A binder for the bacterial tRNA threonylcarbamoyladenosine biosynthesis protein TsaE faces a mixed surface at this site. Leucine, valine and alanine side chains lie among acidic and polar ones on a largely helical patch, so the binder must cover nonpolar groups while accommodating the charges beside them.

Target sequence: MKLKQMLFSSPEQTKNFARKVAALLKPRDIVILRGELGAGKTLFVQGLAEGLGVSDPELVRSPTFTLIHEYQGKLPLFHFDFYRLENVQEALALGLDEYFEGEGVSVIEWGNKFPTVLPERAYVIELKVISEAVREIILSPNIREKLQC

Starting binder, a 70-residue minibinder: MKRRMTRKERERARRMIKILRKVVKTEENEEARRLIEKNVALLEEAMDDADEFRRVKREFRIEIGEVARQ

The predicted pose of the binder on its target:
Amino acid sequence: MKLKQMLFSSPEQTKNFARKVAALLKPRDIVILRGELGAGKTLFVQGLAEGLGVSDPELVRSPTFTLIHEYQGKLPLFHFDFYRLENVQEALALGLDEYFEGEGVSVIEWGNKFPTVLPERAYVIELKVISEAVREIILSPNIREKLQC
Amino acid sequence: MKRRMTRKERERARRMIKILRKVVKTEENEEARRLIEKNVALLEEAMDDADEFRRVKREFRIEIGEVARQ
């Protein structure tokens, strides 16, 4: 099975795509963001926040130290970063089920770090650095199908 | 007098237990594995009582957080 690959050459294109993704999100949806440092994961979250109508989306910051930030748009947006978690016990201690089964949308930077804690329904979006200005976006089949691409 | 879970609550509970069982299969920390196994059993026993299920969940979160800090 082949994943749809897209190339983006600016931060604006990344945010535009994130706004499109936000438009299809419903309560209990989960978005896992994969990618190296500097690949644009937090920029993608800013675009999701913007698409969900969060008031100051430019203030979105990776919650690397606080682990979770919450924003209110048309749906609550729960922003996680698993980068600094050392073991699965730390992930379980966050009480993930309260977020995943609640009324909002979860976006998880580095969510693939502990795949066993993630529901199979989660969307996976990978951001790859191709060059200084160019990013490749790779989508899992379930979100690709919803975007009709 | 116990409050029974709704169908939606029971489905959520089953999904949580499924995740915990996945974690147990690969967990190498024996203290954590035993704690998770214990709490899966308690959660399954609490499926008839929404308040008890919530209480077991809360206690598990505290206990697993303590293990994580060791």

The binder's first helix runs along target residues V88, L92, D97, E101 and T116 to P119. Its second helix touches target Q89, and its third spans the target from Q89 to E98. All structures and outcomes described here are computed predictions, not measurements. Every substitution is in the binder, and each mutant is built from and compared with the running best, initially the starting design.

## Mutant 1: L20H

After L20H, the predicted affinity for the target is much lower. L20, in the first helix, rests against target L92, whereas the histidine mutant cannot be placed reliably on the target. A polar imidazole is probably a poor partner for that leucine. The starting design is kept.

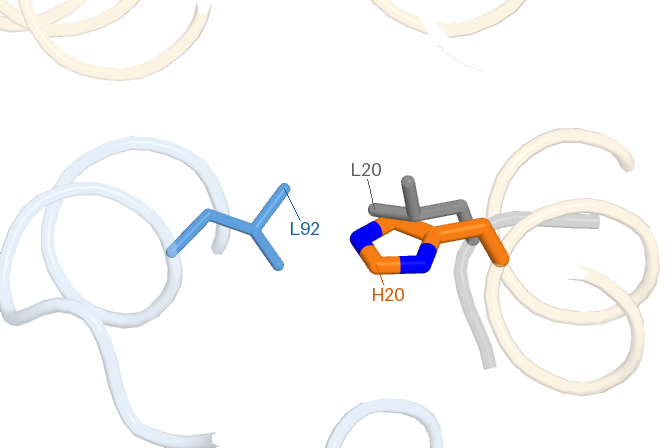
L20H laid onto the earlier pose beside target L92, with the old side chain gray, the new one orange and target residues blue. The close-ups each come from a single predicted structure, whose polar contacts are dashed; the description keeps to bonds found in a majority of the models.

## Mutant 2: I64R

In the I64R variant, the binder's modelled hold on the target is far weaker. I64, in the third helix, nestles among target Q89, L92 and A93. With arginine no dependable complex emerges, plausibly because a long, charged side chain cannot replace a compact hydrocarbon there. I64 stays.

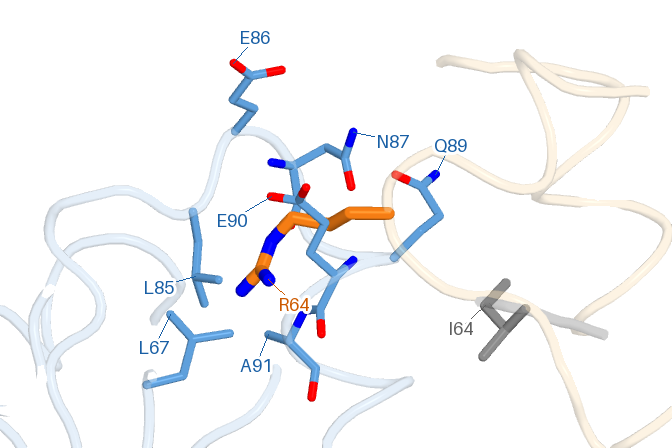
I64R overlaid on the earlier pose, with target residues including N87, Q89 and E90.

## Mutant 3: I62E

Binding after I62E is predicted to be stronger. Neither isoleucine nor glutamate at this third-helix position keeps a consistent contact with the target, so the interface does not explain the gain. Glutamate may simply suit the binder's own arginine-rich helix. This mutant becomes the running best.

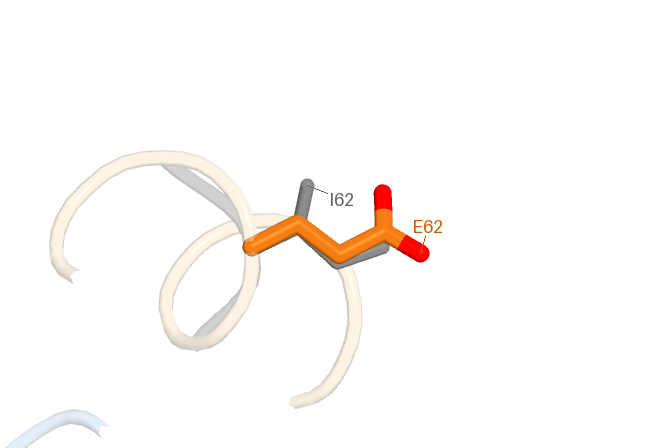
I62E, with no target residue near enough to be drawn.

## Mutant 4: E27V

After E27V, the computed affinity is higher. E27, in the loop following the first helix, forms a hydrogen bond with target Q89. Valine gives up that bond and settles against target V88, while binder V23 gains contacts with target L92 and V117. A more continuous nonpolar patch appears to outweigh the lost polar bond. E27V joins I62E in the running best.

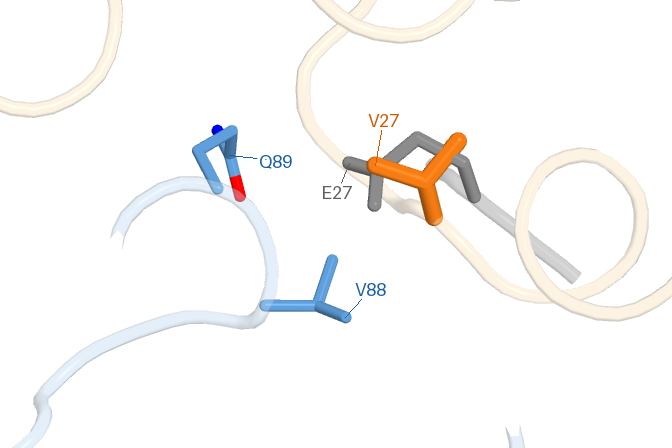
E27V beside target V88 and Q89.

## Mutant 5: R12A

In the R12A variant, the predicted grip on the target is much weaker. R12, in the first helix, lies against target E101, and with alanine the binder's position becomes uncertain. Removing a positive charge near an acidic patch might contribute in this sequence, although R12 forms no salt bridge with E101. The mutant is set aside.

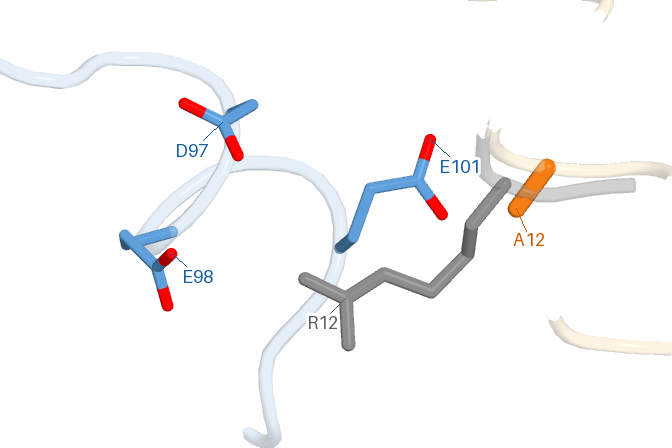
R12A superimposed on the earlier pose near target D97, E98 and E101.

## Mutant 6: R12I+K18R

Binding after R12I+K18R is expected to be far weaker. Both positions belong to the first helix, where R12 meets target E101 and K18 only grazes target E120. The double mutant yields no trustworthy arrangement, and the loss cannot be assigned to either substitution. Neither is retained.

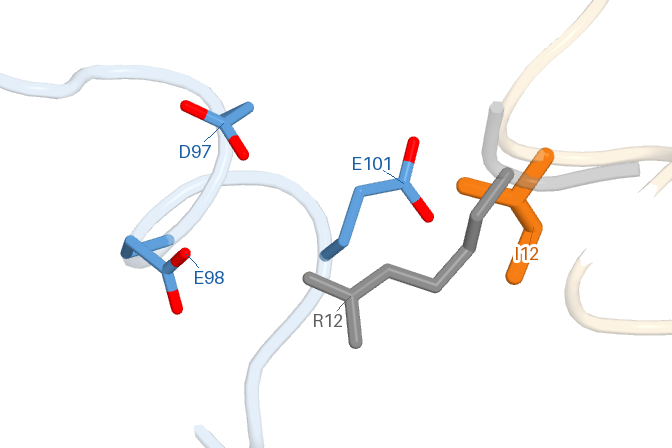
R12I placed on the earlier pose near target D97, E98 and E101.

## Mutant 7: K22F

After K22F, the modelled affinity is lower. K22, in the first helix, lies along target T116 and donates a hydrogen bond to the backbone of target L118. Phenylalanine has no side-chain donor and only brushes T116, so the ring seems to offer little in exchange for the bond. Lysine is kept.

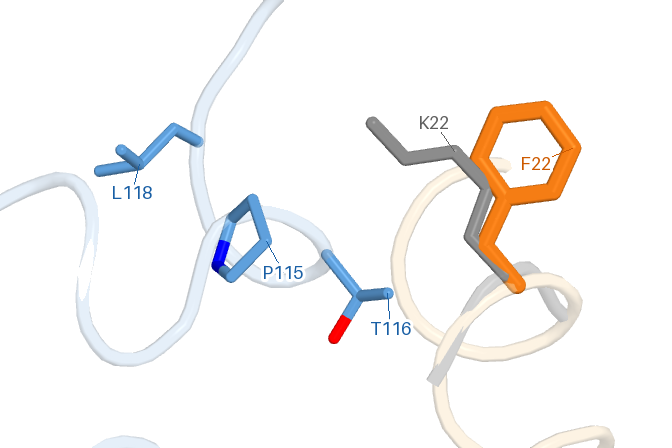
K22F beside target P115, T116 and L118.

## Mutant 8: V23L+G65S

In the V23L+G65S variant, the computed hold on the target is far weaker. V23, in the first helix, touches target V88, L92, T116 and V117, and leucine keeps all but V88. Position 65, in the third helix, skims target A93 as either glycine or serine.

The binder also moves on the target. Its K22 loses the bond to the L118 backbone, its K57 the salt bridge to E98, and its R61 the contact with A93. Added bulk at either position could be responsible, and neither substitution is carried forward.

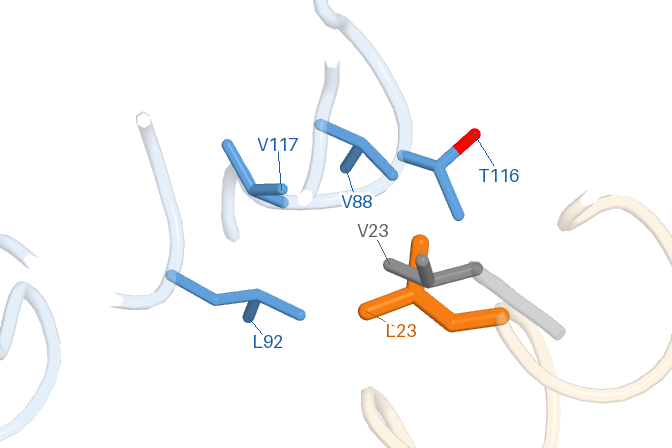
V23L among target V88, L92, T116 and V117.

## Mutant 9: K22R

Binding after K22R is predicted to be much weaker. The lysine's contacts with target T116 and L118 disappear, and the binder docks differently, with R22 forming salt bridges to target E86 and E90 and a hydrogen bond to the backbone of target R84. These bonds belong to another arrangement and do not add to the original interface. Since phenylalanine also loses ground, the position seems to suit lysine's slender chain and terminal amine, beyond positive charge alone. K22 remains.

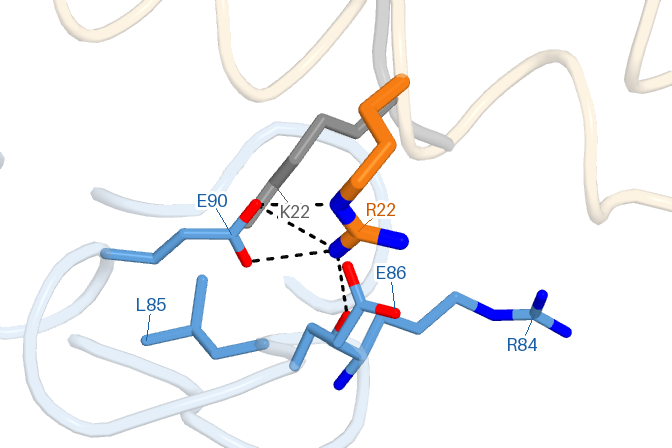
K22R, with the old binder laid onto the new pose, near target R84, L85, E86 and E90.

## Mutant 10: K57Y

After K57Y, the expected affinity is far lower. K57, in the third helix, forms salt bridges with target D97 and E98, whereas the tyrosine mutant finds no well-defined placement. A neutral aromatic side chain cannot balance these carboxylates, which likely explains the loss. The running best is unchanged.

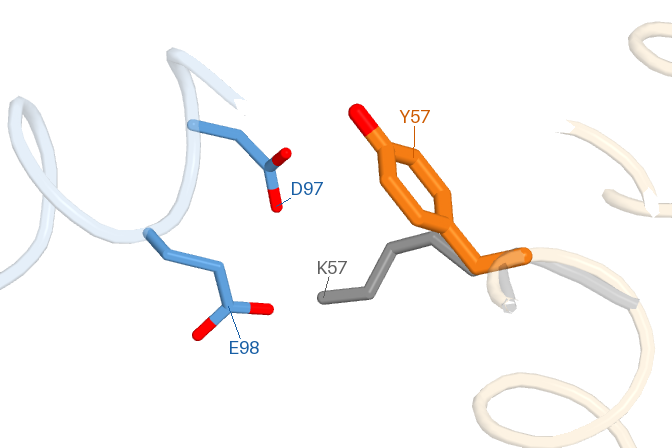
K57Y overlaid on the earlier pose beside target D97 and E98.

## Mutant 11: I64F

In the I64F variant, the binder's predicted hold is much weaker. Phenylalanine preserves the nonpolar character of the isoleucine that meets target Q89, L92 and A93, yet gives no reliable complex. Taken with I64R, this suggests a space too confined for larger side chains, whether charged or nonpolar. Isoleucine stays.

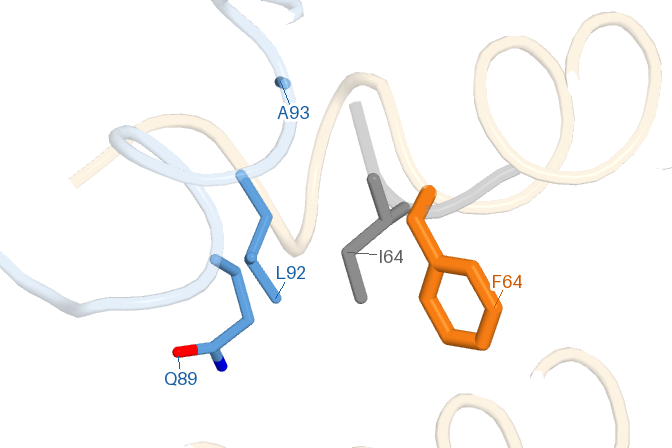
I64F set on the earlier pose among target Q89, L92 and A93.

## Mutant 12: V27L

Binding after V27L is computed to be far weaker. V27 sits against target V88, but with leucine in this loop the docking becomes uncertain. Because valine outperforms both glutamate and leucine, its short, branched shape probably matters along with its hydrophobicity. V27 is retained.

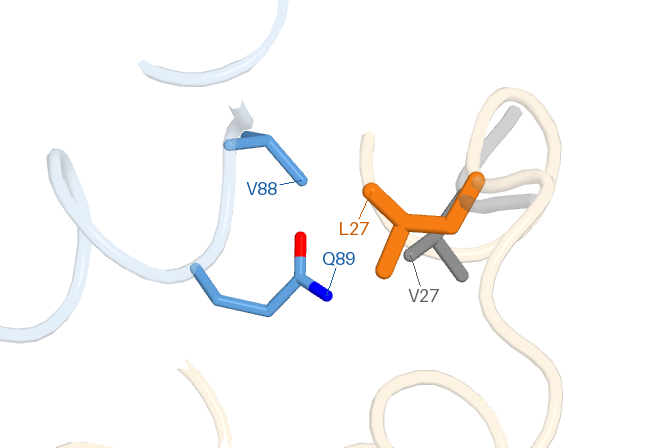
V27L laid onto the earlier pose beside target V88 and Q89.

## Mutant 13: R12A+R54S

After R12A+R54S, the predicted affinity is higher. A12 still touches target E101, as the arginine does, while position 54 in the third helix has no lasting target contact as arginine or serine.

R12A alone fares far worse on the same background, so R54S makes the difference between these two mutants, and arginine is evidently not essential at position 12. The contacts do not explain this rescue, and R54S is untested by itself. Both substitutions enter the running best.

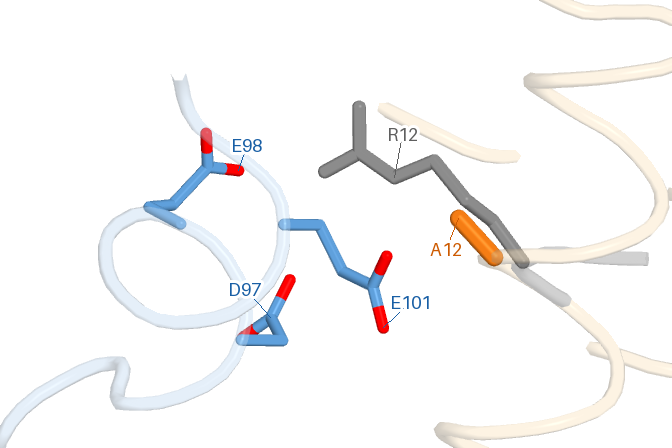
R12A near target D97, E98 and E101.

## Mutant 14: N29W

In the N29W variant, the modelled hold on the target is much weaker. Loop residue 29 makes only glancing contact with target Q89 as either asparagine or tryptophan, and binder V27 loses its contact with target V88. The large indole may disturb the loop that positions the valine. Asparagine is kept.

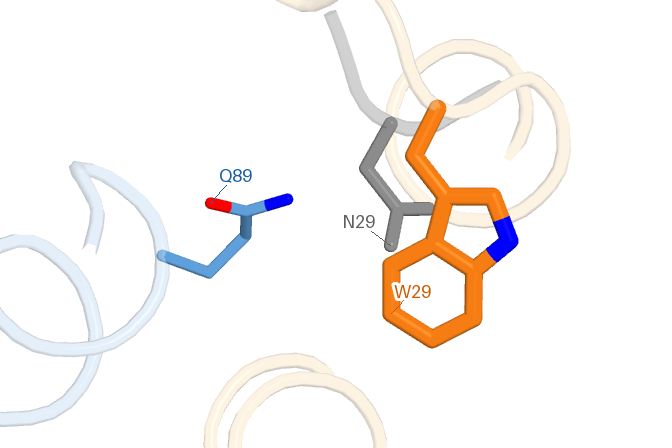
N29W beside target Q89.

## Mutant 15: K22F+R61T

Binding after K22F+R61T is expected to be far weaker. In the running best, K22 engages target T116 and the L118 backbone, while R61 reaches from the third helix across target A93 and G95. The double mutant has no credible placement. K22F alone costs less, hinting that the short threonine adds to the damage, but that comparison involves an earlier background. Both substitutions are dropped.

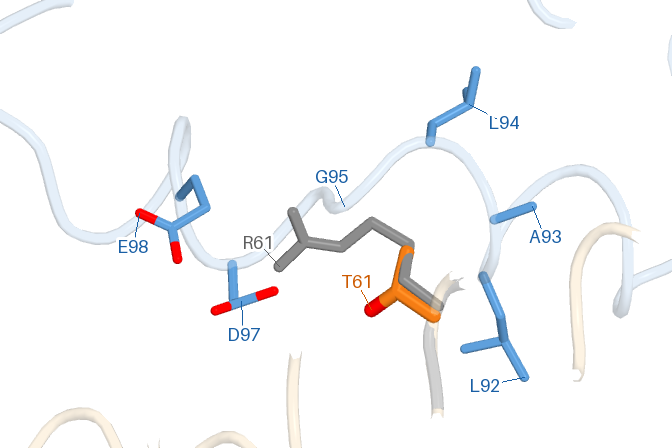
R61T superimposed on the earlier pose near target L92 to G95, D97 and E98.

## Mutant 16: A12R+A68G

After A12R+A68G, the computed affinity is much lower. The binder adopts another orientation, in which position 12 leaves target E101 to form a salt bridge with target E98 and touch target Y99. Near the end of the third helix, glycine loses the contacts that A68 makes with target Q89 and E90. Glycine removes a methyl group and tends to loosen helices, but its effect cannot be separated from that of the restored arginine. Both alanines stay.

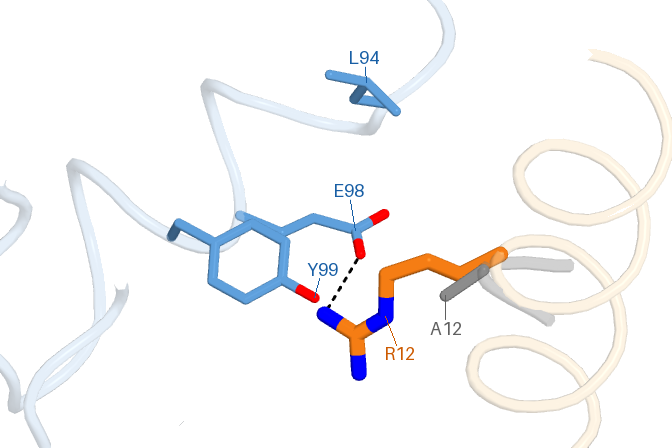
A12R, with the old binder laid onto the new pose, near target L94, E98 and Y99.

## Mutant 17: A68K

In the A68K variant, the predicted hold on the target is far weaker. A68 fits against target Q89 and E90. Although lysine could in principle pair with E90, no dependable complex results, suggesting too little room for a long side chain. The substitution is not adopted.

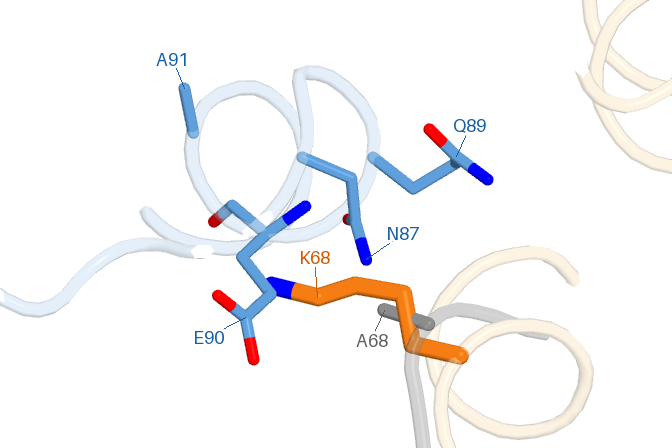
A68K placed on the earlier pose near target N87, Q89, E90 and A91.

## The resulting design and its interface

The best design overall is mutant 13, which carries R12A+E27V+R54S+I62E. It is predicted to bind far better than the starting design, and its interface is modelled with confidence.

Final binder: MKRRMTRKEREAARRMIKILRKVVKTVENEEARRLIEKNVALLEEAMDDADEFSRVKREFREEIGEVARQ

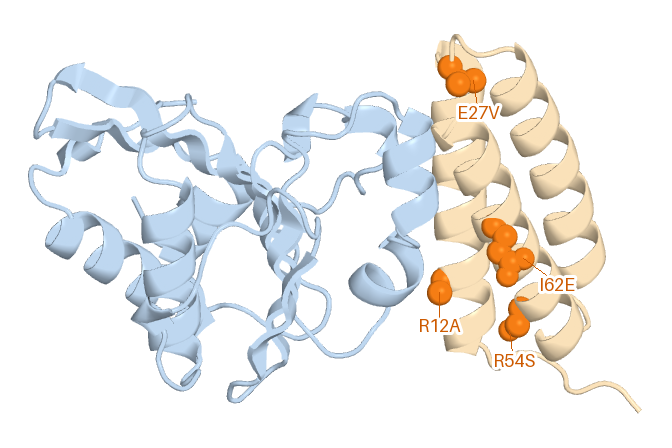
The final complex, with the target pale blue, the binder pale orange and side chains that differ from the start as orange spheres.

The predictions favor a closely fitted aliphatic center. Binder L20, V23, V27, I36 and I64 cover the target patch formed by V88, L92 and A93, with A32 and A68 against target Q89 and M16 and I19 extending the contact toward target D97, V117 and P119. Around this center they favor lysine at 57 for target D97 and E98, and lysine at 22 for the L118 backbone. Binder R15 pairs with target E101, though it is never varied, and R61 covers target A93 and G95. Away from the interface, glutamate is favored at 62, and serine at 54 in combination with alanine at 12.

The same predictions argue against histidine at 20, leucine or glutamate at 27, bulky replacements at 29, 64 and 68, and exchanging either lysine for an aromatic residue. Even conservative changes such as K22R and V27L are disfavored, so this surface appears to need side chains matched in shape as well as in charge and polarity.